The target is a Spo0A C-terminal domain-containing protein from Erysipelotrichales. The site combines a helical surface with a nearby loop, and the binder is a nanobody, numbered sequentially along its chain.

Target sequence: MYYSCRRNNFMNENANINEDISALLDTLEIPHHTGYSYLHTALLIAHDQPRLLAACMENFYAAIAEQYKTSIYHVEEELKHTLTAMFLAGNFKKQQLILHTLHYKQPSLRDFVKMSLNYIQIKSRE

Starting nanobody: QVKLQQSGGGLVQPGGSLRLSCAASESISRFIAMGWYRQAPGNQRELVATITNEGYLYYADSVKGRFTISRDNAKNTVYLQMNNLEPGDTAVYYCNLLLLTWNNERQSYWGQGTQVTVSS

Computed backbone of the complex, before any changes:
Amino acid sequence: MYYSCRRNNFMNENANINEDISALLDTLEIPHHTGYSYLHTALLIAHDQPRLLAACMENFYAAIAEQYKTSIYHVEEELKHTLTAMFLAGNFKKQQLILHTLHYKQPSLRDFVKMSLNYIQIKSRE
Amino acid sequence: QVKLQQSGGGLVQPGGSLRLSCAASESISRFIAMGWYRQAPGNQRELVATITNEGYLYYADSVKGRFTISRDNAKNTVYLQMNNLEPGDTAVYYCNLLLLTWNNERQSYWGQGTQVTVSS
């Protein structure tokens, strides 16, 4: 007996989610450097594999590092650097709206990813 | 009202070093970050290096490994040690103090600016 399962139409969801991620990062005024690419990938990984976000962050960094053929340390440092730049010099009003940031406290990568994906989901139903 | 007094800067050859300082006129109880921006002619002002209230040291990619920021809490002063300077580091450097006001709004204070020129 032959069973044929259609693949989910993942390409359409990926195309939409990729555009939504780019729009969010641009709204937050994150510059298009290496950290932008890592954040974009982080959001995509967490969207596709949310269990990694709930688990040890080392495995999350490792997934990004493998995709970009770099070290976990470099990924972690670049992500921290990029989020700090956003917090200090980016659009603070948009940060409050999207990320629910406190006026004085930078979000962790985990909180950034969680809040960003939640915002994308809510906005997609509008 | 907090005032920022900058000192240092000047003309230096490529590969040289300079040290900038910036003193706040009084102790800052609610600061978020203090550090340096720079602006070259025709460009927007860009963040160079800063120290957060939690002690995190931030550096722009273009200066990482060459510049070192430090803070003397007793003097309410930050320092930027700039080593191995390049012509691309030529700019006016502005001290910035980012603080949280009593009504919980972010507010920036700026120093007067100091010229750094790296001549080849």

All structures and outcomes here are computed predictions, untested by experiment.

Initially, the nanobody's CDR2 lies along the target helix at K80, H81, T84 and A85, while CDR1 and CDR3 reach target F87 and the loop residues H103 and Y104. Each step alters the nanobody and is judged against the working design, the best so far.

## Step 1: CDR1 and CDR3

A33I, L98D and R106M together seem to diminish affinity greatly, and no reliable complex is predicted. The nanobody gives up R106's hydrogen bonds to the backbone of target F87 and H103, while placing extra bulk and a charge near the hydrophobic target L88. Any of these could be responsible.

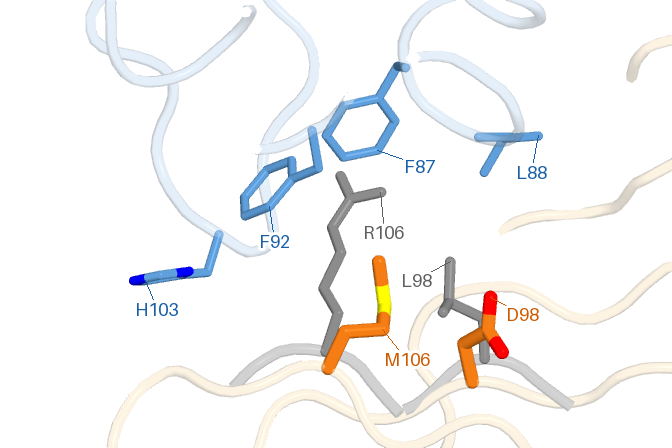
R106M and L98D on the earlier pose near target F87, L88, F92 and H103, with old side chains gray, new ones orange and target residues blue. The close-ups each come from a single predicted structure, whose polar contacts are dashed; only those that persist from model to model count as bonds in the text.

## Step 2: Position 100

Predicted effect on affinity, L100P: beneficial. Like leucine, this CDR3 proline packs against target H103 and Y104, so the gain may come from a stiffer loop. Other contacts rearrange, with nanobody R30 reaching target Y104 and nanobody L47 leaving target L88. P100 is carried forward.

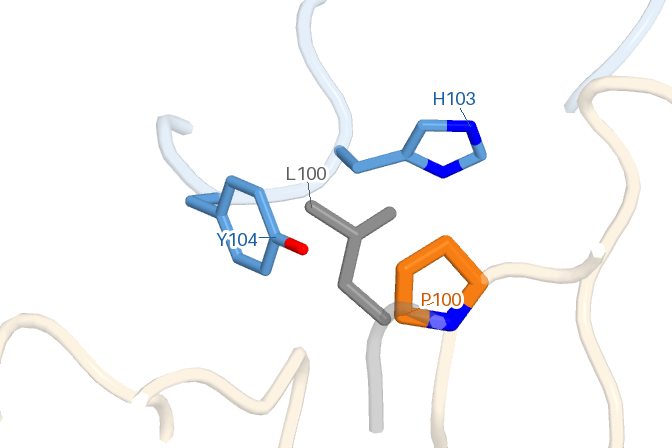
L100P beside target H103 and Y104.

## Step 3: Positions 56 and 100

The modelled effect of Y56W with P100F is a large reduction in binding, with no dependable pose. Nanobody Y56 had rested against target K80 and Q106, and P100 against target H103 and Y104. Larger rings may not fit these places.

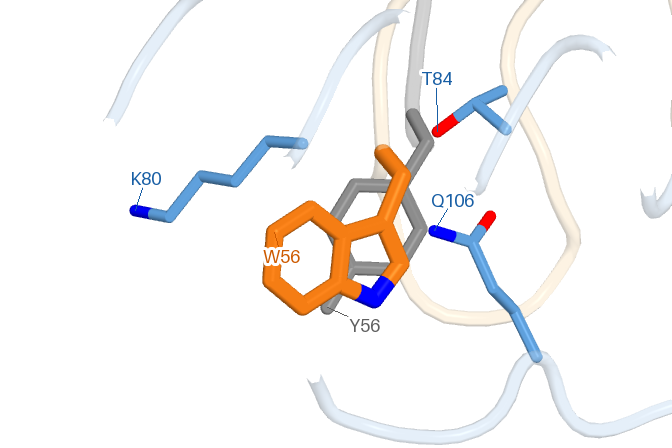
Y56W near target K80, T84 and Q106.

## Step 4: Positions 54 and 100

Our model estimates that E54N with P100E diminishes binding. In CDR2, asparagine loses glutamate's salt bridge to target K105 and its hydrogen bond to the target Q106 backbone. Nanobody E100 still touches target H103 and Y104, but lacks proline's rigidity. Either loss could matter.

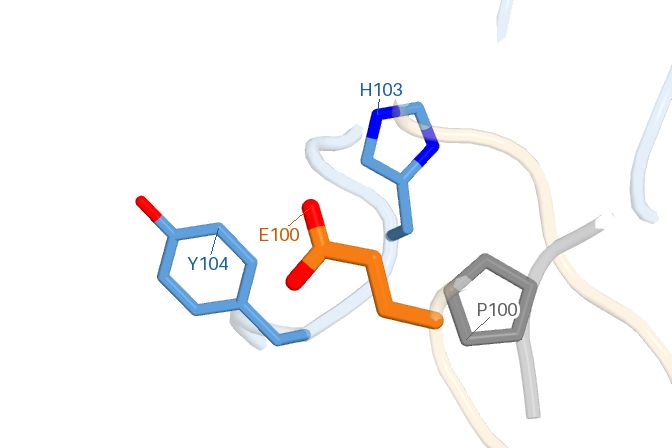
P100E beside target H103 and Y104.

## Step 5: Positions 50 and 54

With T50I and E54L, predicted binding worsens sharply and the pose becomes uncertain. Leucine cannot form the salt bridge to target K105, and isoleucine adds bulk where nanobody T50 already met target L88.

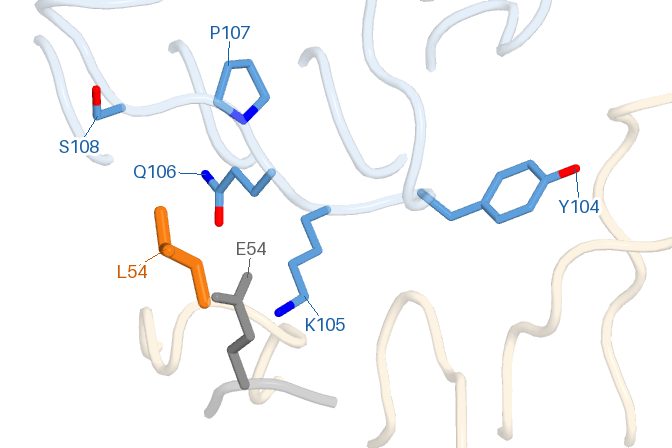
E54L beside target residues Y104 through S108.

## Step 6: CDR1 and CDR2

F31Y, T52D and Y58E seem to diminish affinity severely, leaving no trustworthy pose. Nanobody T52 had packed against target F87 and L88, and Y58 against target H81 and A85. Carboxylates are probably costly to bury on this largely nonpolar surface.

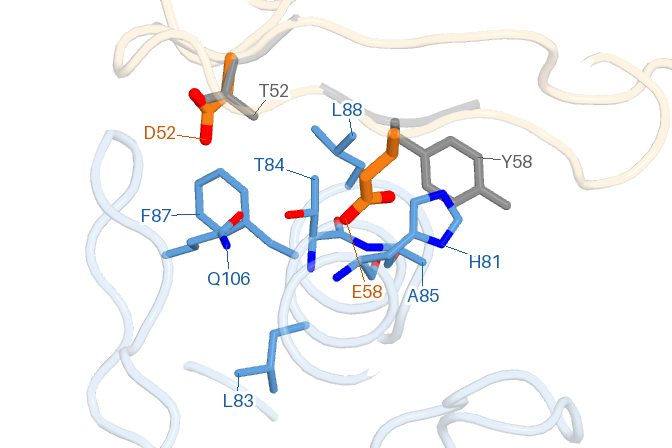
Y58E and T52D on the earlier pose, near target H81, T84, A85, F87 and L88.

## Step 7: Position 31

Effect on affinity, F31Y alone: essentially none expected. Either ring only grazes target Y104, and the substitution is not kept. This points to T52D, Y58E or both as the problem in the previous step.

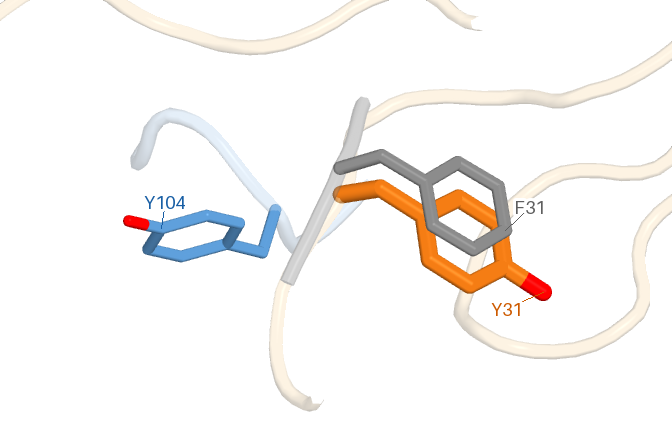
F31Y beside target Y104.

## Step 8: Positions 50, 56 and 106

The predicted effect of T50Y, Y56Q and R106G is a steep reduction in binding. The nanobody shifts, with Y50 still on target L88, Q56 hydrogen-bonding to target H81, and G106 pairing with the target Q106 backbone. These new bonds apparently do not offset the losses, which include arginine's hold on target F87 and F92.

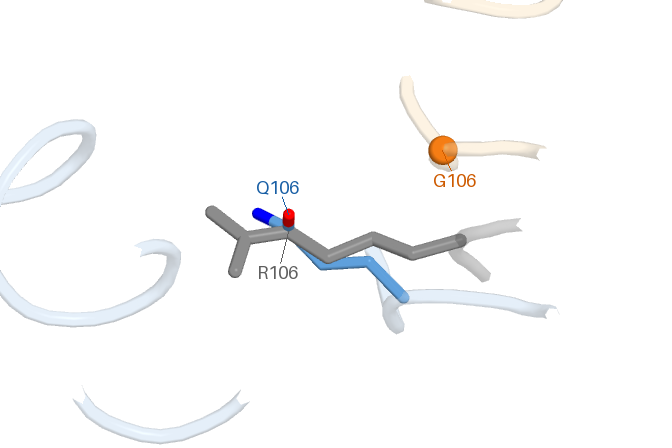
R106G near target Q106, with the old binder laid onto the new pose.

## Step 9: Positions 52, 104 and 105

Our model estimates that T52M, N104L and E105D boost binding. Methionine keeps threonine's contacts with target F87 and L88 and adds target T84, where nanobody Y56 and Y58 now also pack. In CDR3, L104 bonds to target Q96 through its backbone, while D105 gives up the salt bridge to target K93. Fuller packing on the helix may outweigh lost polar contacts, though no substitution is tested alone. All three are carried forward.

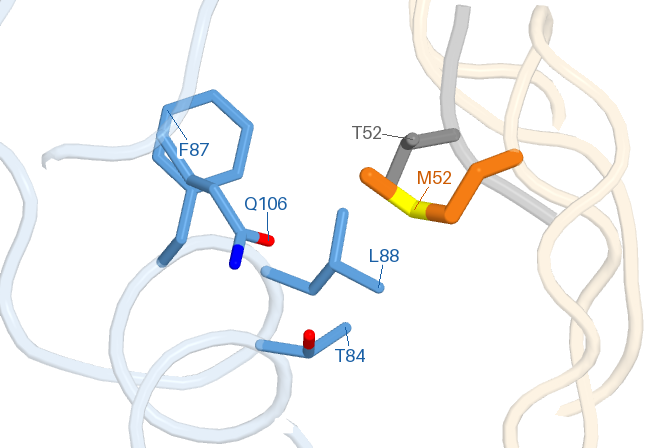
T52M among target T84, F87, L88 and Q106.

## Step 10: Positions 32, 100 and 106

With I32V, P100V and R106M, modelled binding worsens greatly and no convincing complex forms. Valine shortens the CDR1 side chain that touched target F87 and Y104, CDR3 loses its proline, and methionine cannot reproduce arginine's hydrogen bond to the target F87 backbone.

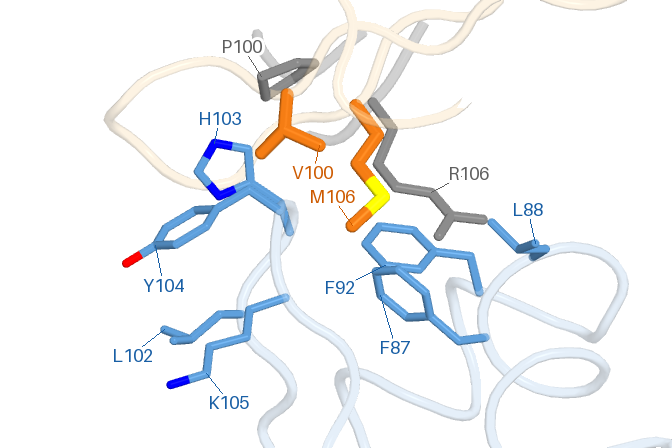
R106M and P100V on the earlier pose, near target F87, F92, H103 and Y104.

## Step 11: Positions 32, 50 and 105

I32V, T50I and D105P seem to diminish affinity drastically, again without a reliable pose. Nanobody T50 and D105 had only brushed the target, so their contacts explain little. Thinner packing on target F87 and Y104, or a CDR3 distorted by the new proline, could contribute.

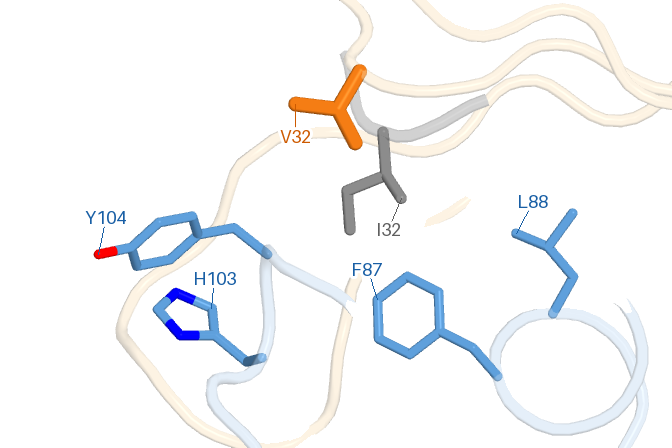
I32V on the earlier pose, near target F87, L88, H103 and Y104.

## Step 12: Positions 32 and 100

Predicted effect on affinity, I32L with P100T: strongly detrimental. Leucine still meets target F87 and Y104, and threonine touches target H103 instead of Y104. Such modest contact changes do not explain so large a drop; side-chain shape or loop rigidity might.

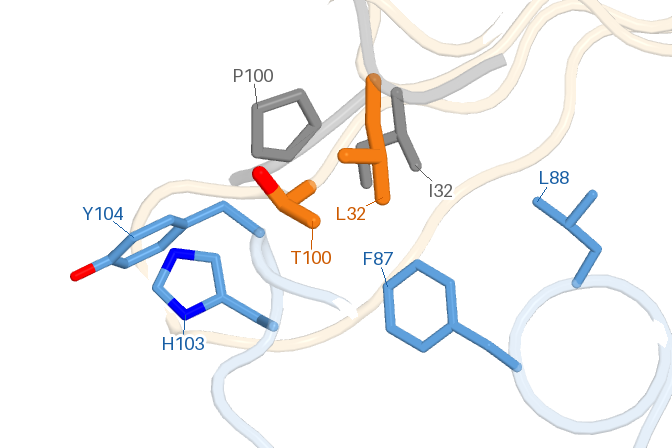
I32L and P100T near target F87, L88, H103 and Y104.

## Step 13: Positions 33, 56 and 101

The computed effect of A33V, Y56G and T101S is a large reduction in binding, with no credible pose. Glycine removes the ring that covered target K80 and T84, and valine may crowd target L88. Nanobody T101 bonded to target H103 through its backbone, which serine could in principle still do.

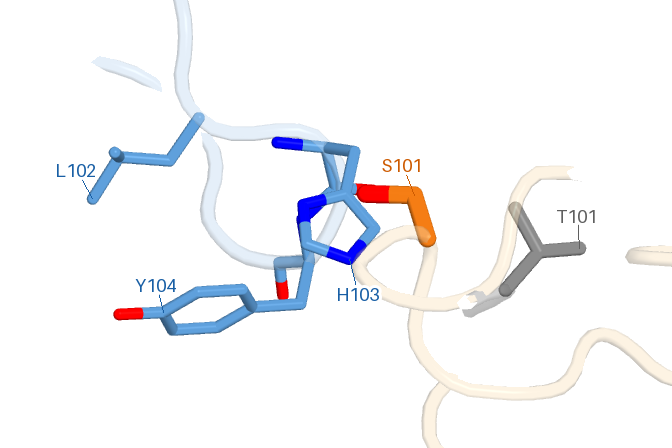
T101S on the earlier pose, beside target L102, H103 and Y104.

## Step 14: Positions 52, 56 and 105

Our model estimates that M52I, Y56Q and D105H diminish binding. The pose moves: nanobody I52 keeps target F87 but loses T84 and L88, and Q56 leaves the helix for the target Q106 backbone. Nanobody H105 gains a hydrogen bond to target K93, but Y59 loses one to target H81. A looser hold on the helix is a plausible cause.

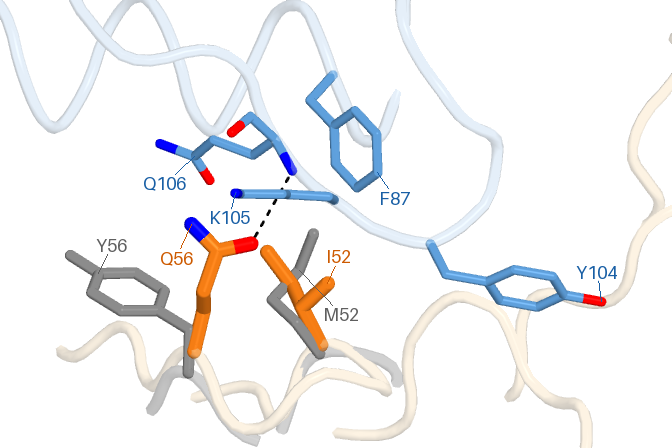
M52I and Y56Q near target F87, Y104, K105 and Q106, with the old binder laid onto the new pose.

## Step 15: Positions 58, 98 and 104

With Y58N, L98I and L104Q, predicted binding worsens. Nanobody N58 hydrogen-bonds to target H81 and T84, I98 packs on target L88, and Q104 keeps the backbone bond to target Q96. However, position 58 no longer covers target A85, and nanobody Y56 leaves target K80 and T84. Aromatic packing may be worth more here than added hydrogen bonds.

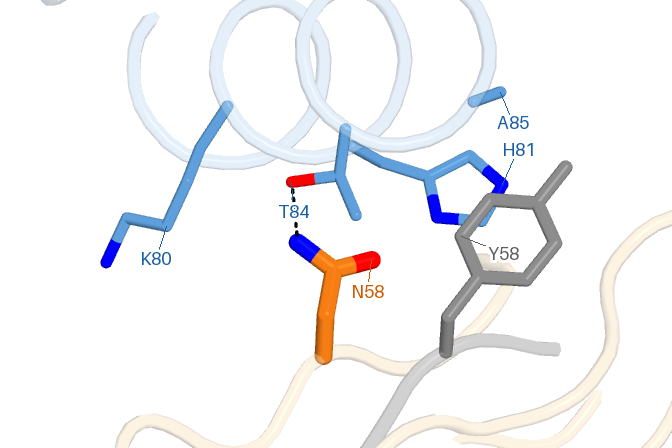
Y58N beside target K80, H81, T84 and A85.

## Step 16: Positions 33, 100 and 106

A33Q, P100H and R106W seem to diminish affinity greatly, and the complex cannot be placed with confidence. All three add bulk, beside target L88, Y104 and F92 respectively, and tryptophan is unlikely to reproduce arginine's bond to the target F87 backbone.

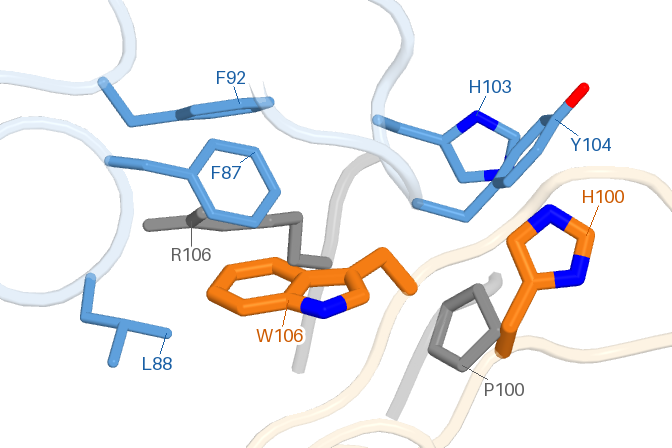
R106W and P100H on the earlier pose, near target F87, F92, H103 and Y104.

## Step 17: Positions 53 and 54

Predicted effect on affinity, N53Y with E54D: beneficial. Neither CDR2 position has a steady target contact in the working design. Now Y53 packs against target K105 and hydrogen-bonds to the target Q106 backbone, while D54 forms a salt bridge with target K80. Either or both may supply the gain, and both are carried forward.

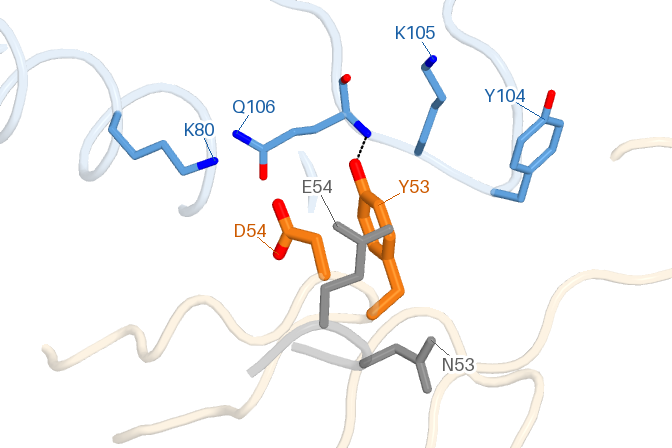
N53Y and E54D near target K80, Y104, K105 and Q106.

## Step 18: Positions 53, 100 and 106

The modelled effect of Y53L, P100S and R106Y is a severe reduction in binding, with no dependable pose. Leucine lacks a hydroxyl to offer the target loop, serine loosens CDR3, and tyrosine replaces the arginine that engaged target F87, F92 and H103.

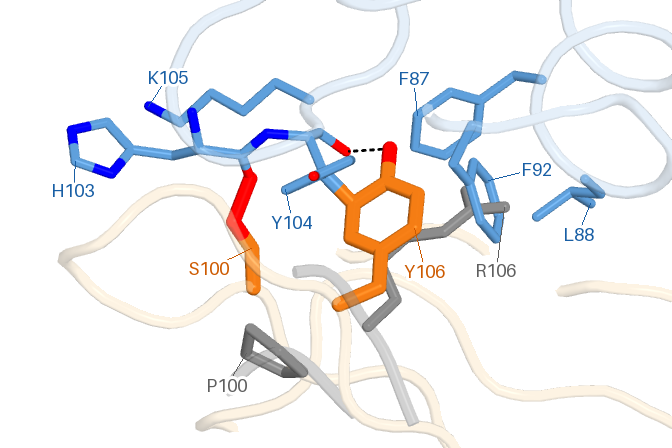
R106Y and P100S on the earlier pose, near target F87, F92, H103 and Y104.

## The resulting design

The best design comes from step 17 and carries T52M, N53Y, E54D, L100P, N104L and E105D. It is predicted to bind far better than the start, with a confidently modelled interface.

Final nanobody: QVKLQQSGGGLVQPGGSLRLSCAASESISRFIAMGWYRQAPGNQRELVATIMYDGYLYYADSVKGRFTISRDNAKNTVYLQMNNLEPGDTAVYYCNLLLPTWNLDRQSYWGQGTQVTVSS

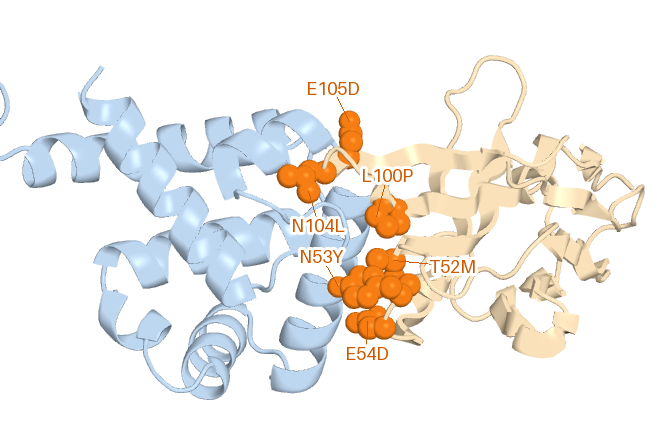
The final complex, target pale blue and nanobody pale orange, with side chains that differ from the start as orange spheres.

## What this target wants

The predictions favor hydrophobic cover for target T84, F87 and L88, supplied by nanobody M52 and I32, with small residues at 33 and 50. Tyrosines at nanobody 56 and 58 lie along the helix from target K80 to A85. At the edge, the predictions favor tyrosine at 53 against target K105 and Q106, paired with an acid at 54 facing target K80.

In CDR3 they favor proline at 100, the only gain traced to a single substitution, and arginine at 106, which bonds to the target F87 backbone and packs on target F92 and H103. Nanobody Y59, T101 and L104 add backbone hydrogen bonds.

The predictions argue against enlarging nanobody 33 or 50, placing acids at 52 and 58, trading the helix-facing tyrosines for smaller residues, and replacing I32, P100 or R106. These changes were tried only in combinations, so each individual warning remains an inference.